The target is a hydrogenase expression/formation protein from Sutterellaceae: MPKAFNAVTAQINQLDMASHPVFKRLFGEAGFQWLTSQELENFITLDGLKMLVFADDPNERKTTLDIAVIAPELKKAFNGALTATAWADFKESRSMAARWGLRSMPVVAIFRNKDLLGAVQGLKPWDEYCSLLSEIVIRNKPVVRTIAIMPVEKQNSCDC

The starting design is a 64-residue minibinder: SYSFKEMFEKLKDPIEEVGKNKGMTPSEMVEILKKEAMKLGVPEKEAEEHAIEFVAEILRNMRQ

Computed backbone of the complex, before any changes:
Amino acid sequence: MPKAFNAVTAQINQLDMASHPVFKRLFGEAGFQWLTSQELENFITLDGLKMLVFADDPNERKTTLDIAVIAPELKKAFNGALTATAWADFKESRSMAARWGLRSMPVVAIFRNKDLLGAVQGLKPWDEYCSLLSEIVIRNKPVVRTIAIMPVEKQNSCDC
Amino acid sequence: SYSFKEMFEKLKDPIEEVGKNKGMTPSEMVEILKKEAMKLGVPEKEAEEHAIEFVAEILRNMRQ
């Protein structure tokens, strides 16, 4: 074989992805960064809400191109709410997403600091992405839990 | 090469036809519109760039 299998194969896949017009748009004017596992901790610890997309290799799964068209429009729709957006390296997407139990590709995940605030798993129609992500963004408020002693009846009756 | 407006006018009919098909995925829409643009003599890379922008517009209008 004329190429080193690990590094050159990953570079070839990244070059194919980066040269595709959908991904040139995504990593160019749309401002998504290409994220490897080495960069993951730095990315998710940035201040504010971050969008991270996990998806299969488009050479193996053509539906990845669908989310690649959609994701820049989602960034525009949530403009001002997101401080950064990234797209996980195709070879590492499944292993990175598994850290949060996310298995149904593609995934659009929203992080606040190190915490997964929520995620949309599986390819969705545009309107559903907008509504589901809006519900996730609302979770950007801290959940305050009272430690004080509470009667069991009070806890059971709060939602009825 | 053609601007977004020029390509939109030249491809108005296929753009409308693609947008009516609720079962078509974004990548399928891109492939169809890319091929239509290439029939006009647009190089493949440029054709796909225009097609992606047309599909982005179609997606935004589906909310309405």

The site is largely helical, with nonpolar target residues P21, V22, V69 and I70 among charged R25, D66 and E73. The binder meets it with helices 2 and 3. All structures and binding outcomes here are computed predictions, not measurements. Each mutant is compared with the parent, the best design so far.

## Mutant 1

With I52V+R60K on the binder, predicted affinity falls below the parent's. Binder I52 rests against target P21, V22 and R25, while binder R60 forms a salt bridge with target E73. Both swaps are conservative, yet the mutant cannot be placed reliably, suggesting that reach or shape matters at one or both positions.

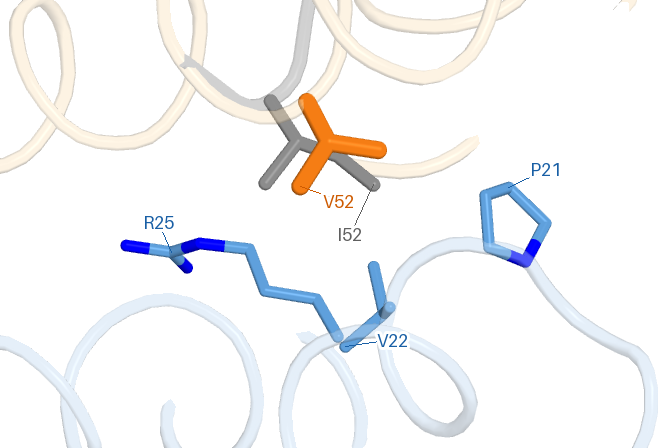
Binder swap I52V beside target P21, V22 and R25, with the old side chain gray, the new one orange and target residues blue. In every panel, a dashed line is a polar contact in that particular model; some don't hold up in repeat predictions, and the text doesn't count them.

## Mutant 2

Carrying E53Y+L59K+M62V, the modelled complex appears less stable than the parent. Binder E53 pairs with target R25, and binder L59 and M62 only graze the surface. No dependable pose emerges. Losing the charge pair or bringing lysine near nonpolar target V69 and I70 could be responsible.

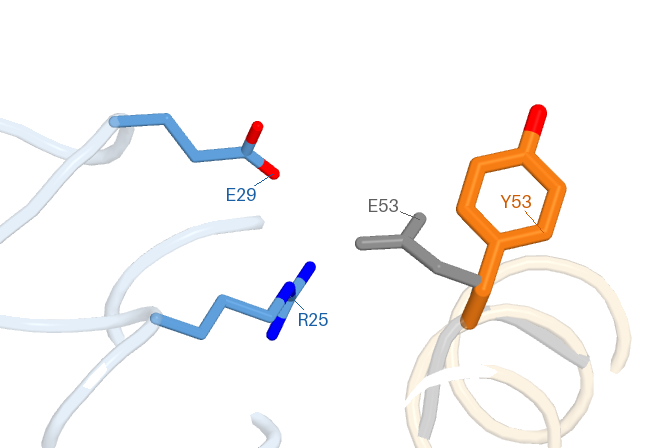
E53Y overlaid on the parent's pose, with target R25 and E29.

## Mutant 3

The E49Q+R60H mutant's predicted grip is looser than the parent's, and its placement is uncertain. Binder E49 originally lies against target P21. At binder position 60, histidine is shorter than arginine and mostly neutral, so it probably cannot replace the salt bridge to target E73.

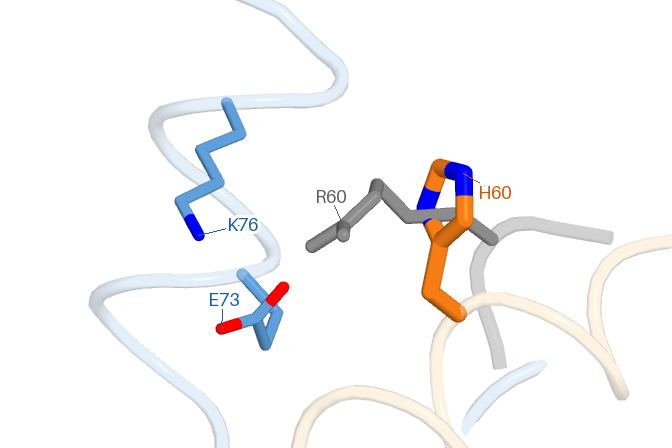
R60H with target E73 and K76.

## Mutant 4

Applied to the parent, E48T+E49I+E53R is predicted to be roughly binding-neutral. The pose, however, differs. Binder positions 48 and 49 leave target P21, the threonine for F78 and G80, the isoleucine for V137 and I138. Reversing the charge that faced target R25 may encourage this move. The parent is retained.

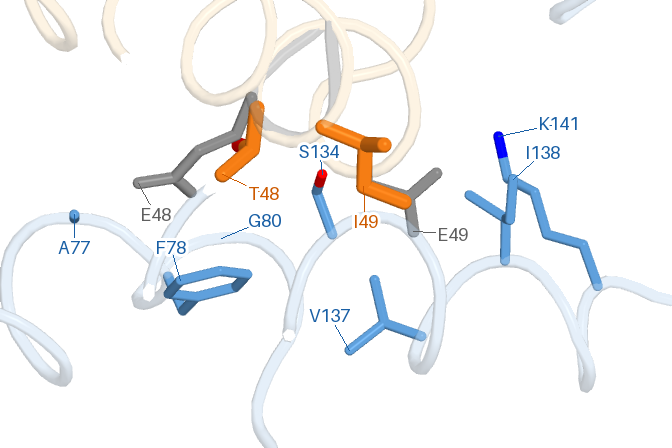
E48T+E49I near target F78, G80, V137 and I138, with the parent overlaid on the new pose.

## Mutant 5

The computed change in binding for S27Q+M29I+A56P is a decrease, with no trustworthy pose. In the parent, S27 hydrogen-bonds to target D66, A56 sits against target E73, and binder M29 has no lasting contact. Proline may distort helix 3, though its effect is not isolated.

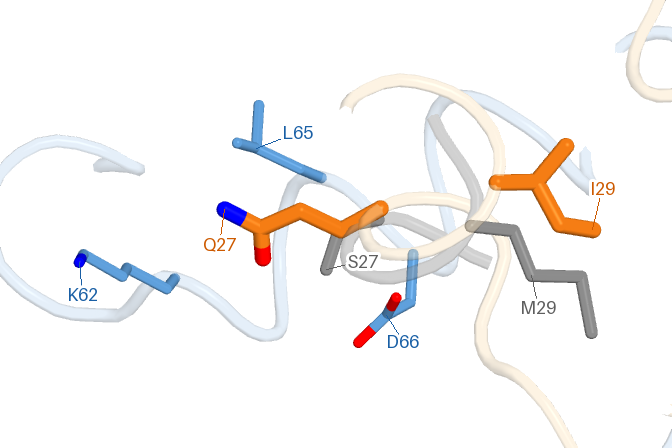
S27Q+M29I overlaid on the parent's pose, with target K62, L65 and D66.

## Mutant 6

With P26R+E49V, expected affinity drops relative to the parent. The compact ring of binder P26 fits against target D66, V69 and I70, and binder E49 meets target P21. The mutant's placement is unresolved. Arginine could pair with an aspartate, but may be too long here.

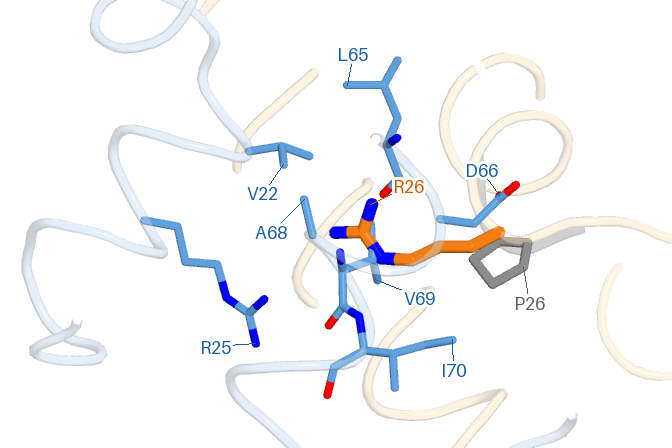
P26R overlaid on the parent's pose, with target L65, D66, V69 and I70.

## Mutant 7

Carrying M38L+E57Y, the modelled complex appears far more stable than the parent. Neither position touches the target steadily, before or after. Elsewhere, binder L59 gains packing against target I70 and W126, and binder R60 against target E73. The effect may be indirect, through how the helices settle, and neither swap can be credited alone. This mutant becomes the parent.

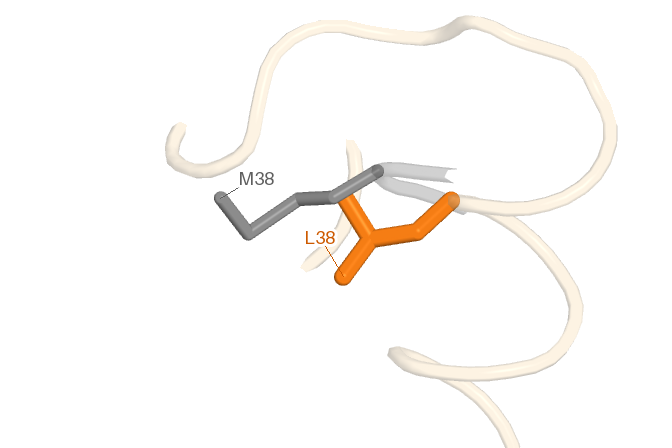
M38L, with no target residue near enough to draw.

## Mutant 8

The P26R+E48L mutant's predicted grip is far looser than the new parent's. The swaps replace binder residues that contact target D66, V69 and I70 (position 26) and target P21 (position 48), and no reliable pose results. This second setback with P26R casts suspicion on arginine, though it is never tested alone.

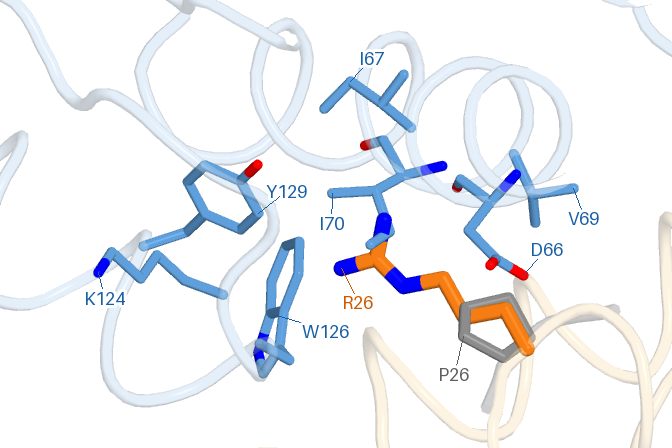
P26R overlaid on the parent's pose, with target D66, V69, I70 and W126.

## Mutant 9

Applied to the parent, E49V+R60L strongly disfavors predicted binding. Binder E49 now only brushes target P21, whereas binder R60 lies along target E73 and K76 and bridges to E73. The new contacts are uncertain, but leucine cannot form that bridge, making it the likelier cause.

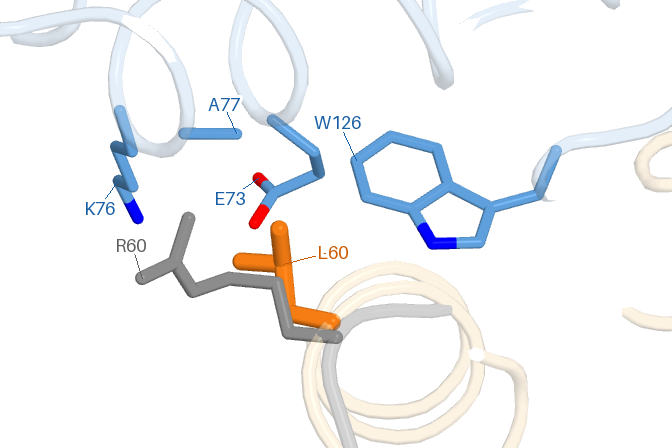
R60L overlaid on the parent's pose, with target E73, K76 and W126.

## Mutant 10

For V55Y+L59W, the computed change in binding is a large decrease. Binder V55 meets target V69, while binder L59 contacts target I70 and W126, with a backbone hydrogen bond to the latter. The mutant finds no convincing position, perhaps because two large rings overfill this patch.

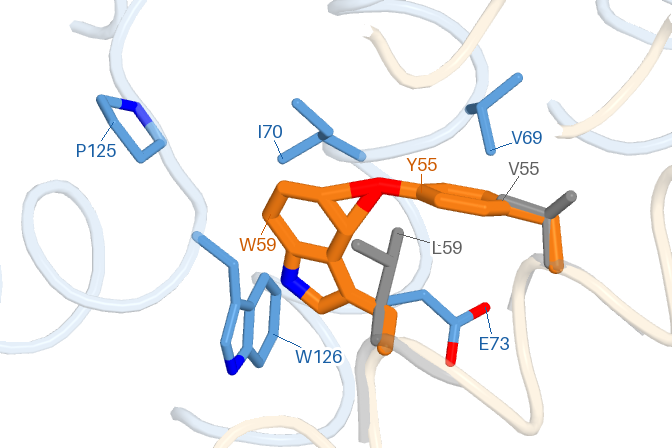
V55Y+L59W overlaid on the parent's pose, with target V69, I70 and W126.

## Mutant 11

With T25K+E53Q+A56N, predicted affinity falls far below the parent's, and the pose is unclear. Binder loop residue T25 had only skimmed target D66. Glutamine removes the charge that paired with target R25, and asparagine may crowd the spot where alanine fitted against target E73.

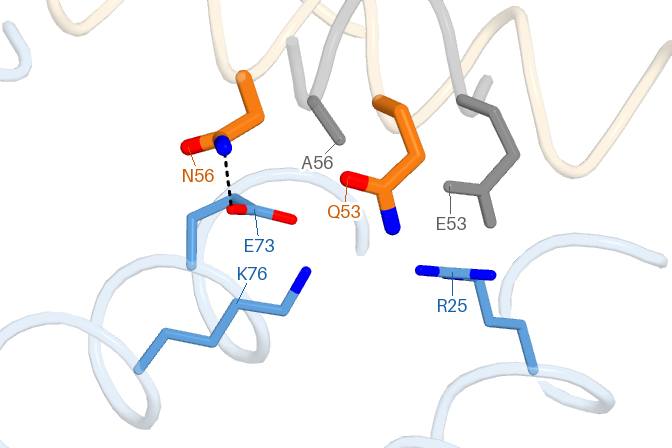
E53Q+A56N with target R25, E73 and K76.

## Mutant 12

Carrying I52V+V55I, the modelled complex appears much less stable than the parent. One swap trims a carbon from the side chain on target P21, V22 and R25, and the other adds one against target V69. No reliable placement remains, suggesting that hydrophobicity without the matching shape is insufficient.

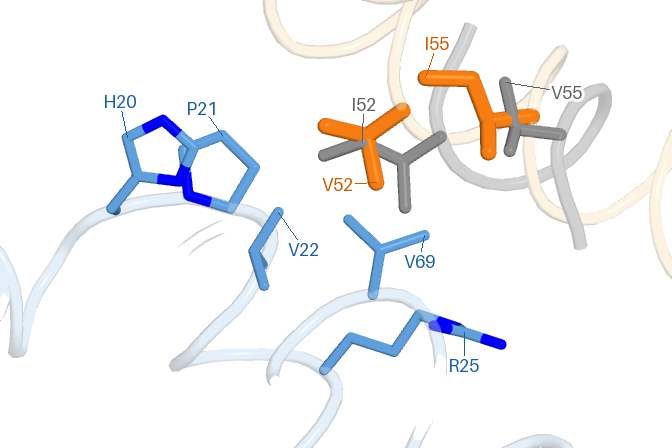
I52V+V55I with target P21, V22, R25 and V69.

## Mutant 13

The E53Q+R63M mutant's expected grip is much looser than the parent's. Binder M63 leans on target W126 as arginine did, but binder Q53 loses the salt bridge to target R25 and finds no steady replacement. That loss plausibly explains the result in this pose, although both swaps remove a charge.

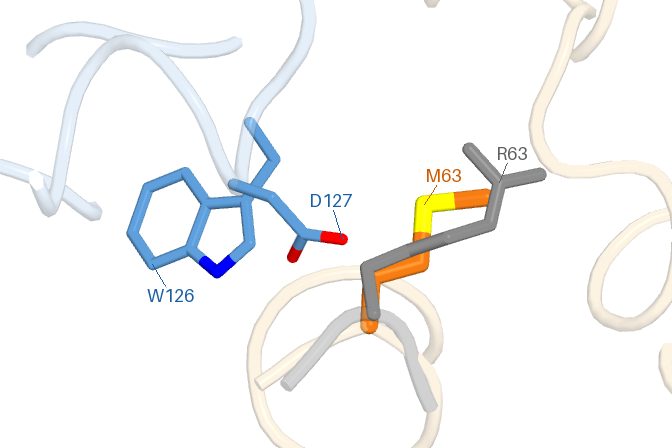
R63M with target W126 and D127.

## Mutant 14

Applied to the parent, P26N+L59Y is predicted to disfavor binding heavily. Binder N26 hydrogen-bonds to target D66 but gives up proline's packing against V69 and I70. Binder Y59 still meets target I70 and W126 and hydrogen-bonds to the backbone of target K124. Binder R60 replaces R63 against target W126, and binder Q64 reaches target D127. The added contacts apparently do not repay the lost packing.

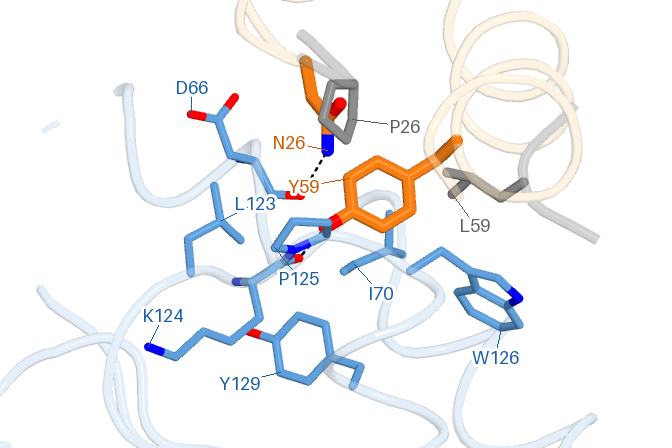
P26N+L59Y with target D66, I70, K124 and W126.

## Mutant 15

The computed change for E48D+R60S is a steep drop in binding, leaving the pose undetermined. Both side chains shorten. Aspartate may fall short of target P21, and serine has neither arginine's charge for target E73 nor its length for packing against target K76.

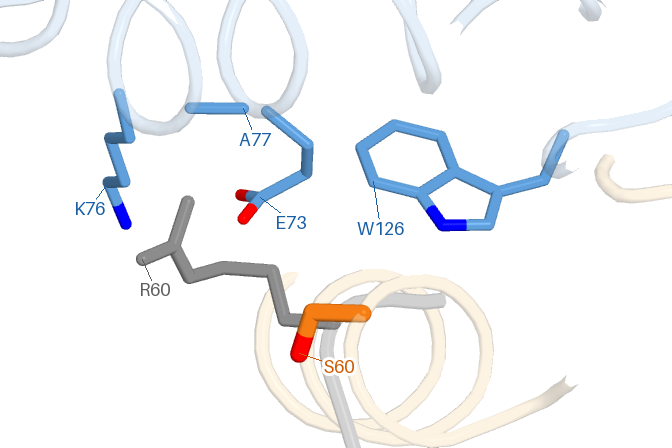
R60S with target E73, K76 and W126.

## Mutant 16

With T25M+E49W, predicted affinity is far lower than the parent's. Two marginal binder positions gain contacts as the pose shifts: M25 with target L123 and P125, and W49 with target P21. These contacts do not explain the decline.

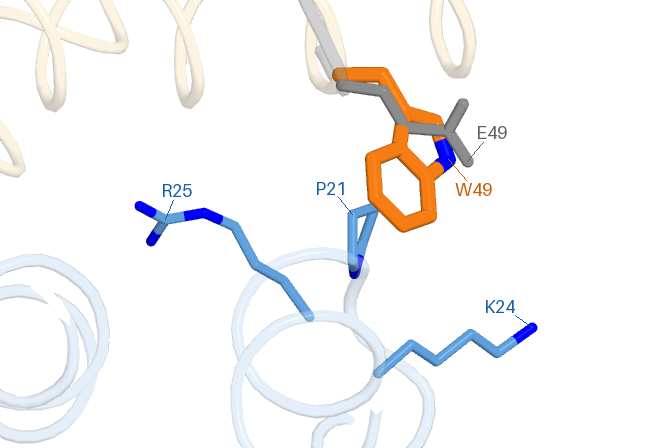
E49W with target P21, K24 and R25.

## Mutant 17

Carrying P26V+V30F+E49D, the modelled complex appears far more stable than the parent. Binder F30 reaches target H20 and P21, where valine had no steady contact. Binder V26 settles against target L65 and D66, while binder D49 makes no lasting contact.

The pose shifts, bringing binder L59 onto target V69 and binder R60 onto target W126. Binder S27 loses its hydrogen bonds to target D66, and binder E53 its bridge to target R25. New nonpolar packing plausibly outweighs these losses, though no swap is isolated. All three are kept.

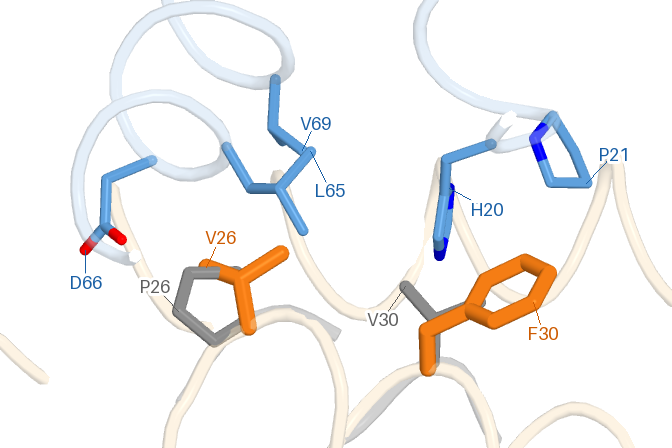
P26V+V30F near target H20, P21, L65 and D66, with the parent overlaid on the new pose.

## What the target wants

The best design is mutant 17, which carries P26V+V30F+M38L+E49D+E57Y and is predicted to bind far better than the start: SYSFKEMFEKLKDPIEEVGKNKGMTVSEMFEILKKEALKLGVPEKEAEDHAIEFVAYILRNMRQ

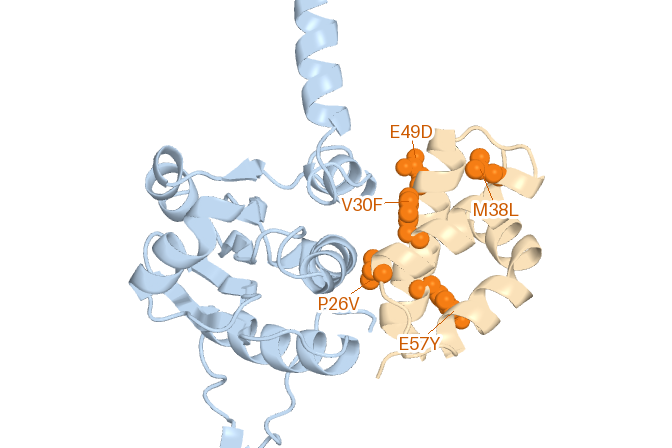
The final complex, with the target pale blue, the binder pale orange and side chains that differ from the start as orange spheres.

The predictions favor closely fitted nonpolar packing beside a salt bridge. In the confidently modelled final interface, binder helix 2 offers compact V26 to target L65 and D66, and aromatic F30 to target H20 and P21. On helix 3, binder E48 and I52 cover target P21, with I52 extending to target V22 and R25. Aliphatic binder V55 and L59 cover the target's V69 and I70 patch. Small A56 and long, positive R60 on the binder meet target E73, and R60 also reaches target W126. M38L+E57Y is favored as a pair despite lacking steady target contact.

The predictions argue against shortening binder I52, replacing R60, enlarging A56, placing large aromatics at 55 and 59, or putting arginine or asparagine at 26. Each warning rests on combined swaps. The polar contacts of binder S27 and E53 appear dispensable in the final pose, and extra contacts alone do not guarantee better predicted binding.